The target is peptidase M15A from Hyphomicrobiales, and the binder is a helical miniprotein of 73 residues.

Target sequence: MTLASAPGLARLAPNGLKVQRQTVDVACLKPELVTVLKTMERHFRRPVMVTSGYRSPSYNRKVNGARRSLHMICAAADIQIDGVSKWEIARFARSMPRRGGVGTYCHTTSVHVDVGPERDWNWRCKG

Starting binder: NEEDAGLEITPEVREDMLNALNEVAHELGISPEKYDRLYKALVKKYGKKPSQMSSKEYRKFKNELAEILKAAA

Predicted structure:
């Protein structure tokens, strides 16, 4: 168990975004995306924590990501907000003007937000 | 940068891997119901929950799931 550390305080990146772990890269995120995430922070009055930001081509392959993932061009983030359900996060994200893609995932709690074309997924998995 | 994630597959990285596969399944047109059946069938084959797998087992599991999804599309 010595290799499993409790998540310490998440790191704040220079742009003020909270990251789940030090290898989550938010430095290149497009300004439009950062604005979306900061708007969510103001709405929920809680930090947005990025669980997946920029993915290099090699990392995207290792996680079996889509070949043209918007994560590879700094245009997408998977996020969590402590105390706020993924459904509430997704609903607010979808209500924003000029919103991009928003999606929820089976078996996990992160929400995908991007600044590409409008698209949605609501993955519901039965127990 | 996550370039060395293959040496350590923490619970956070496993979640990232699973989310990526969910998105791929969606892009392939696989319904959430079909994805869940395929996922659960593979979990049954391995005989343990993904959270109970070693990093080596989990890497094999997720790669196999990726192939199953491509075949199902």
């Amino acid at each position: 168990m010595t290799l499993a550390s409790a998540p310490g305080l998440a790191r704040l990146a220079p742009n003020g975004l909270k990251v789940q772990r030090q290898t989550v890269d938010v430095a290149c995120l497009k300004p439009e995306l950062v604005t979306v995430l900061k708007t969510m922070e103001r709405h929920f009055r809680r930090p947005v924590m990025v669980t997946s930001g920029y993915r290099s081509p090699s990392y995207n392959r290792k996680v079996n990501g889509a070949r043209r993932s918007l994560h590879m061009i700094c245009a997408a983030a998977d996020i969590q907000i402590d105390g706020v359900s993924k459904w509430e996060i997704a609903r607010f994200a979808r209500s924003m003007p000029r919103r991009g893609g928003v999606g929820t995932y089976c078996h996990t709690t992160s929400v995908h937000v991007d600044v590409g074309p409008e698209r949605d997924w609501n993955w519901r998995c039965k127990g | 940068n996550e370039e060395d994630a293959g040496l350590e597959i923490t619970p956070e990285v496993r979640e990232d891997m699973l989310n990526a596969l969910n998105e791929v399944a969606h892009e392939l047109g696989i319904s959430p119901e079909k994805y869940d059946r395929l996922y659960k069938a593979l979990v049954k084959k391995y005989g343990k929950k993904p959270s109970q797998m070693s990093s080596k087992e989990y890497r094999k599991f997720k790669n196999e799931l990726a192939e199953i999804l491509k075949a199902a599309a």

The site on the target includes a polar patch around Arg21, Ser52, Arg55 and Tyr59, a stretch from Lys62 to Ala66, a loop from Tyr105 to Thr109, and the tryptophans Trp121 and Trp123. All structures and binding effects described here are computed rather than measured.

## Round 1: position 32

Q: Binder Pro32, in the second helix, rests against target Trp123. Does changing proline 32 to glutamine hurt binding?

A: No, it is predicted to help. Glutamine stays against Trp123 and adds hydrogen bonds to the target backbone at Arg124 and Cys125, which probably secure this edge of the interface. This variant becomes the current lead.

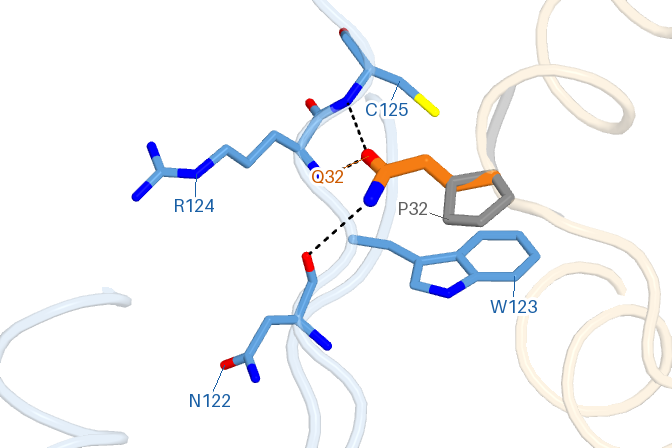
Proline 32 to glutamine, with the old side chain gray, the new one orange, and target Asn122 to Cys125 blue. The close-ups each come from a single predicted structure, whose polar contacts are dashed; the description keeps to bonds found in a majority of the models.

## Round 2: position 35

Q: Binder Tyr35 lies against target Cys106 and Trp123. Is binding preserved, improved or reduced after changing tyrosine 35 to glutamate?

A: Reduced, in the prediction. Glutamate reaches Trp123 but not Cys106, and binder Gln32 loses its bond to target Cys125. A charge likely suits this nonpolar patch poorly. The current lead stands.

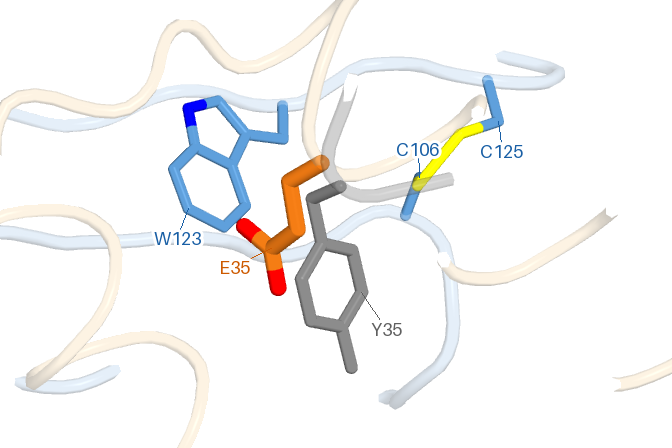
Tyrosine 35 to glutamate, beside target Cys106, Trp123 and Cys125.

## Round 3: position 62

Q: Binder Lys62, in the third helix, hydrogen-bonds to target Asn64 and the backbone of the target's own Lys62. How does lysine 62 to valine look?

A: Unremarkable, with predicted binding about the same. Valine only grazes Asn64, so the lysine's bonds seem dispensable, or are offset by shifts elsewhere. The change is not kept.

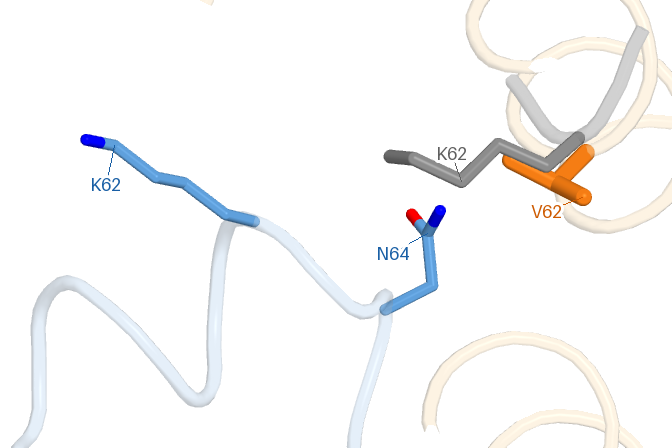
Binder lysine 62 to valine, near target Lys62 and Asn64.

## Round 4: position 32

Q: Binder Gln32 touches target Trp123 and bonds to the backbone of Arg124 and Cys125. Does glutamine 32 to arginine hurt binding?

A: No, computed binding is essentially unchanged. Arginine lies along the same residues and keeps the bond to Arg124, suggesting that either long hydrogen-bond donor serves. Glutamine stays.

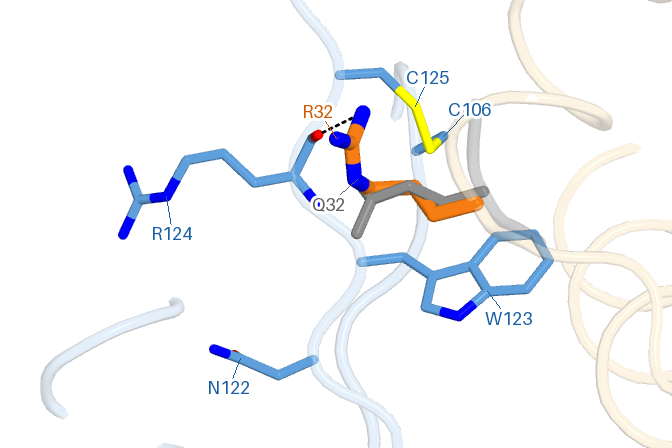
Glutamine 32 to arginine, with target Trp123, Arg124 and Cys125.

## Round 5: position 20

Q: Binder Ala20, in the first helix, sits against target Val63. Is binding preserved, improved or reduced following alanine 20 to serine?

A: Preserved, as modelled. Serine still meets Val63 and hydrogen-bonds to its backbone and to target Arg55. These bonds may only repay the cost of taking a hydroxyl out of water. Alanine stays.

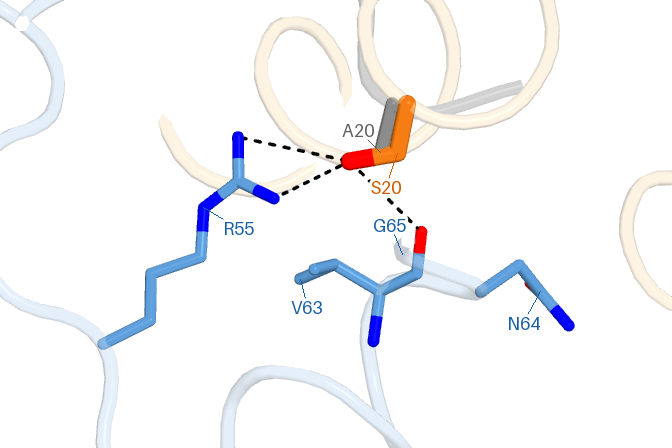
Alanine 20 to serine, among target Arg55, Val63, Asn64 and Gly65.

## Round 6: position 26

Q: Binder His26 leans on target Trp121 and Trp123. How does histidine 26 to arginine look for binding?

A: Promising: predicted binding improves. Arginine contacts the same tryptophans, and the attraction between a cation and aromatic rings plausibly outweighs the like charge of nearby target Arg119. Arg26 joins the current lead.

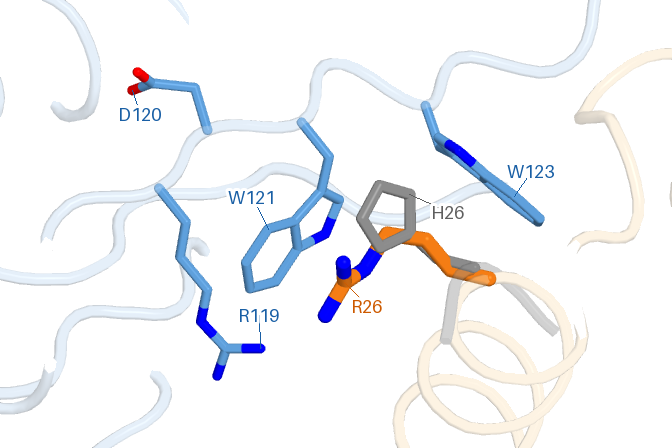
Histidine 26 to arginine, by target Arg119, Trp121 and Trp123.

## Round 7: positions 40 and 62

Q: Binder Lys40 bonds to the backbone of target Lys126, and binder Lys62 to target Asn64 and the target's Lys62 backbone. Does changing both lysine 40 and lysine 62 to aspartate hurt binding?

A: Yes, it hurts predicted binding. Asp40 has no lasting contact, Asp62 bonds only to Asn64, and binder Asp16 loses its salt bridges to target Arg21 and Arg55. Neither change can be blamed alone, and both are dropped.

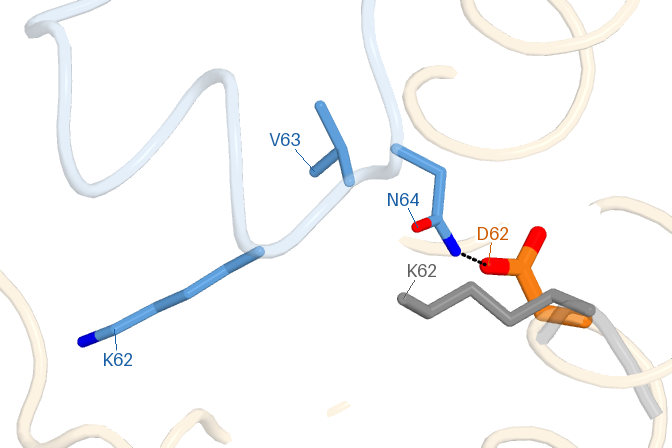
Binder lysine 62 to aspartate, near target Lys62, Val63 and Asn64.

## Round 8: position 35

Q: In the current lead, Tyr35 touches target Cys106, Trp123 and Cys125. Is binding preserved, improved or reduced following tyrosine 35 to leucine?

A: Preserved, by prediction. Leucine touches only Trp123, as glutamate did, so nonpolar character may matter more here than reach. Tyrosine stays.

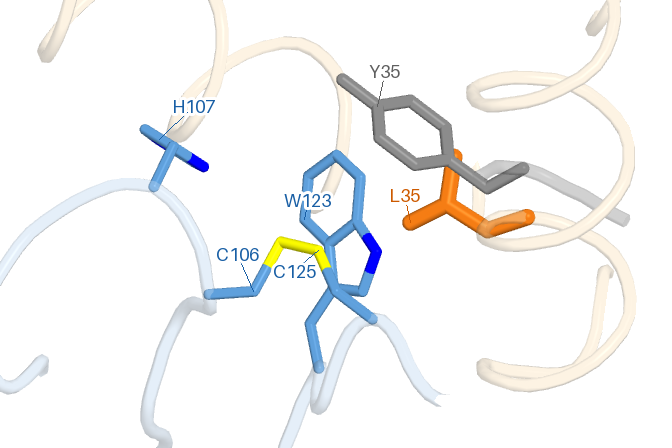
Tyrosine 35 to leucine, with target Cys106, His107, Trp123 and Cys125.

## Round 9: position 25

Q: Binder Ala25 meets target Trp123. How does alanine 25 to leucine look?

A: Very poor; predicted binding deteriorates sharply. Leucine still touches Trp123, but binder Leu21 parts from target Asn64, and binder Asn22 loses its packing against target Cys106. The added bulk probably displaces the helix. Alanine stays.

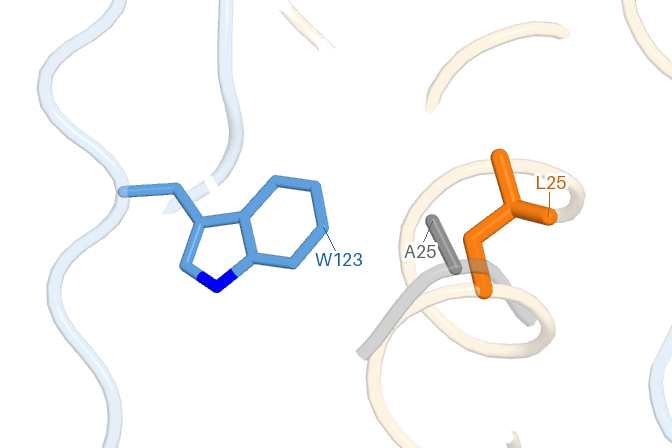
Alanine 25 to leucine, next to target Trp123.

## Round 10: position 35

Q: Binder Tyr35 contacts target Cys106, Trp123 and Cys125. Does tyrosine 35 to histidine hurt binding?

A: Yes, modelled binding weakens. Histidine retains only Trp123. Taken with glutamate and leucine, this suggests that hydrophobic surface counts for more than having a ring. The current lead stands.

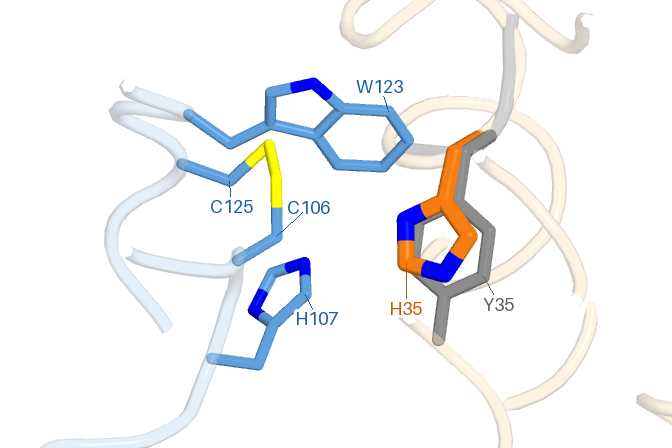
Tyrosine 35 to histidine, beside target Cys106, His107, Trp123 and Cys125.

## Round 11: position 4

Q: Binder Asp4, in a loop, just brushes target Lys62. Is binding preserved, improved or reduced following aspartate 4 to proline?

A: Reduced, as computed. Proline makes no stable contact, binder Leu7 leaves target Lys62, and binder Asp16 loses its salt bridges. Proline's constrained backbone may reshape the loop, though the local contacts do not explain the result. Aspartate stays.

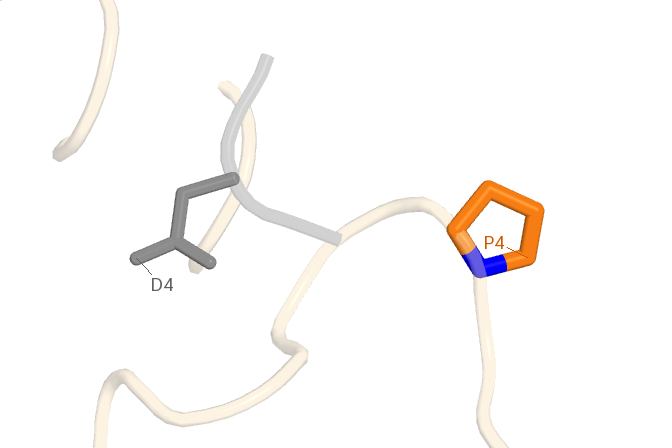
Aspartate 4 to proline, with the old binder laid onto the new pose and no target residue close enough to draw.

## Round 12: position 20

Q: The methyl group of binder Ala20 touches target Val63. How does alanine 20 to isoleucine look?

A: Very poor; predicted binding is far worse. The binder cannot be placed reliably, so there are no new contacts to read. The space likely admits alanine or serine but not a large branched side chain. Alanine stays.

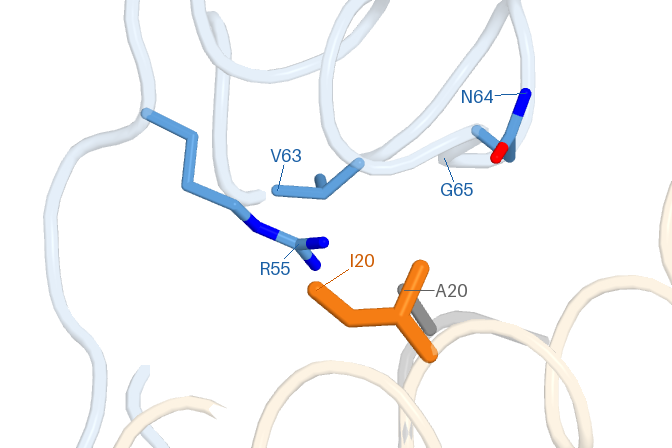
Alanine 20 to isoleucine, with target Arg55, Val63, Asn64 and Gly65.

## Round 13: positions 17 and 39

Q: Binder Met17 rests on target Val63, and binder Tyr39 on target His107. Does methionine 17 to leucine, together with tyrosine 39 to leucine, hurt binding?

A: Yes, the predicted loss is large. Leu17 still meets Val63, but Leu39 hardly reaches His107, and binder Asp16 loses its salt bridge to target Arg55. Lost ring packing may contribute, though neither change is isolated. Both are dropped.

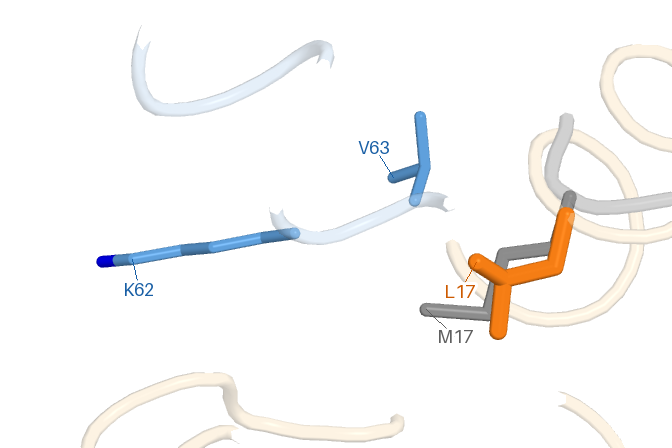
Methionine 17 to leucine, near target Lys62 and Val63.

## Round 14: position 20

Q: Binder Ala20 nestles against target Val63. Is binding preserved, improved or reduced following alanine 20 to glycine?

A: Greatly reduced, in the prediction. Glycine only skims target Val63 and Asn64, and binder Val24 loses touch with target Gly65. Removing the methyl probably leaves a gap and loosens the helix. The current lead stands.

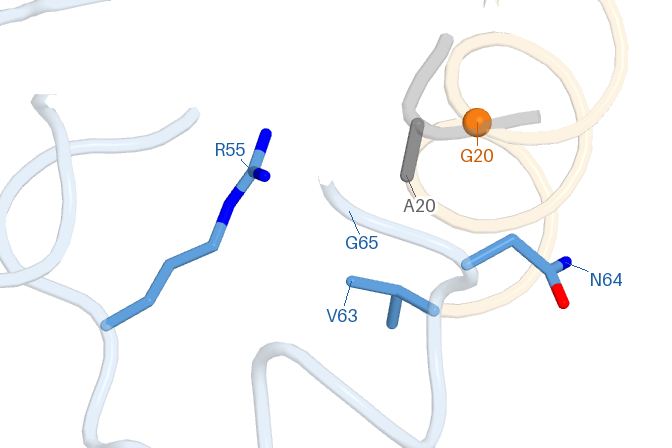
Alanine 20 to glycine, by target Arg55, Val63, Asn64 and Gly65.

## Round 15: position 25

Q: Binder Ala25 lies against target Trp123. How does alanine 25 to tryptophan look?

A: Very poor; computed binding falls steeply. The new ring touches Trp123, but binder Leu21 leaves target Asn64 and binder Asn22 loses its bond to target Cys106. As with leucine, crowding is the likely cause. Alanine stays.

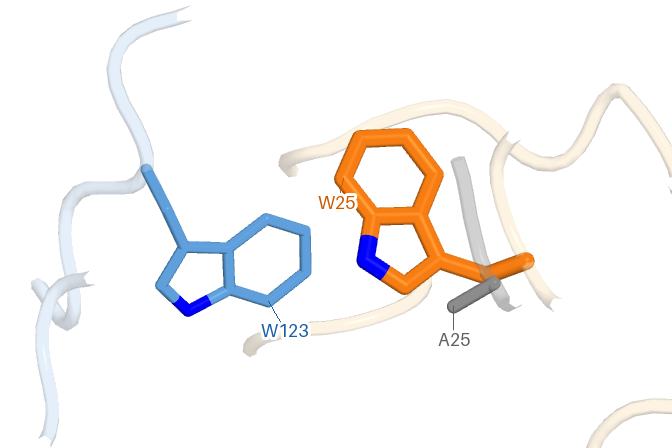
Alanine 25 to tryptophan, beside target Trp123.

## Round 16: position 22

Q: Binder Asn22 touches target Tyr105, Cys106 and Trp123, and hydrogen-bonds to the Cys106 backbone. Does asparagine 22 to glutamine hurt binding?

A: No, it is expected to help. Glutamine makes the same contacts, so they do not explain the gain; perhaps its extra length positions the amide better. Gln22 enters the current lead.

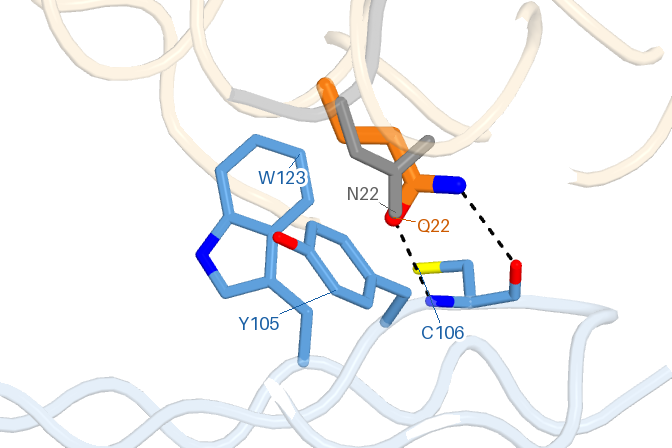
Asparagine 22 to glutamine, among target Tyr105, Cys106 and Trp123.

## Round 17: positions 16 and 17

Q: Binder Asp16 forms salt bridges with target Arg21 and Arg55 and hydrogen bonds with Ser52 and Tyr59, close to the target's like-charged Asp78. Binder Met17 touches target Val63. Is binding preserved, improved or reduced following aspartate 16 to glutamate and methionine 17 to valine?

A: Improved, as modelled. Glu16 gives up Arg55 but keeps the other bonds, settles against Ser52 and Tyr59, and is no longer close to Asp78. Val17 holds Val63, now joined by binder Leu7. Closer packing and less repulsion may both contribute, but neither change can take the credit alone. Both are kept.

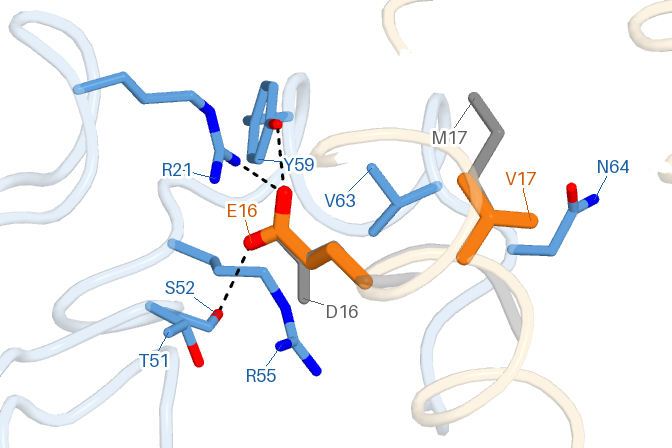
Aspartate 16 to glutamate and methionine 17 to valine, with target Arg21, Ser52, Arg55, Tyr59 and Val63.

## The best design

The best design of the series carries Glu16, Val17, Gln22, Arg26 and Gln32. It is predicted to bind far better than the start, and its interface is modelled with confidence.

Final binder: NEEDAGLEITPEVREEVLNALQEVARELGISQEKYDRLYKALVKKYGKKPSQMSSKEYRKFKNELAEILKAAA

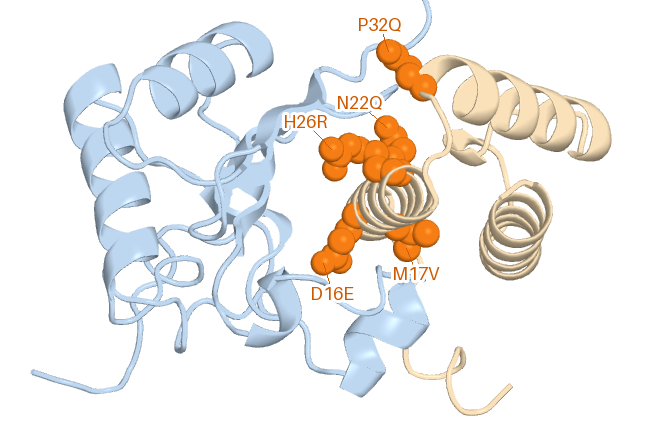
The whole final complex, with the target pale blue, the binder pale orange, and side chains that differ from the start as orange spheres.

## What this target wants

The binder's first helix carries most of the interface. There the predictions favor glutamate at 16 facing target Arg21, Ser52 and Tyr59, tested only alongside valine at 17 against target Val63. They also favor glutamine at 22, bonding to the target's Cys106 backbone, and arginine at 26, against target Trp121 and Trp123. Binder positions 20 and 25 do best small: alanine or serine at 20, and alanine at 25.

In the second helix, the predictions favor a long hydrogen-bond donor at 32, glutamine or arginine, and hydrophobic surface at 35, tyrosine or leucine, both beside target Trp123.

They disfavor bulk at binder positions 20 and 25, glycine at 20, glutamate or histidine at 35, and proline at 4. Aspartates at 40 and 62, and leucines at 17 and 39, are disfavored as pairs, with their separate effects unknown.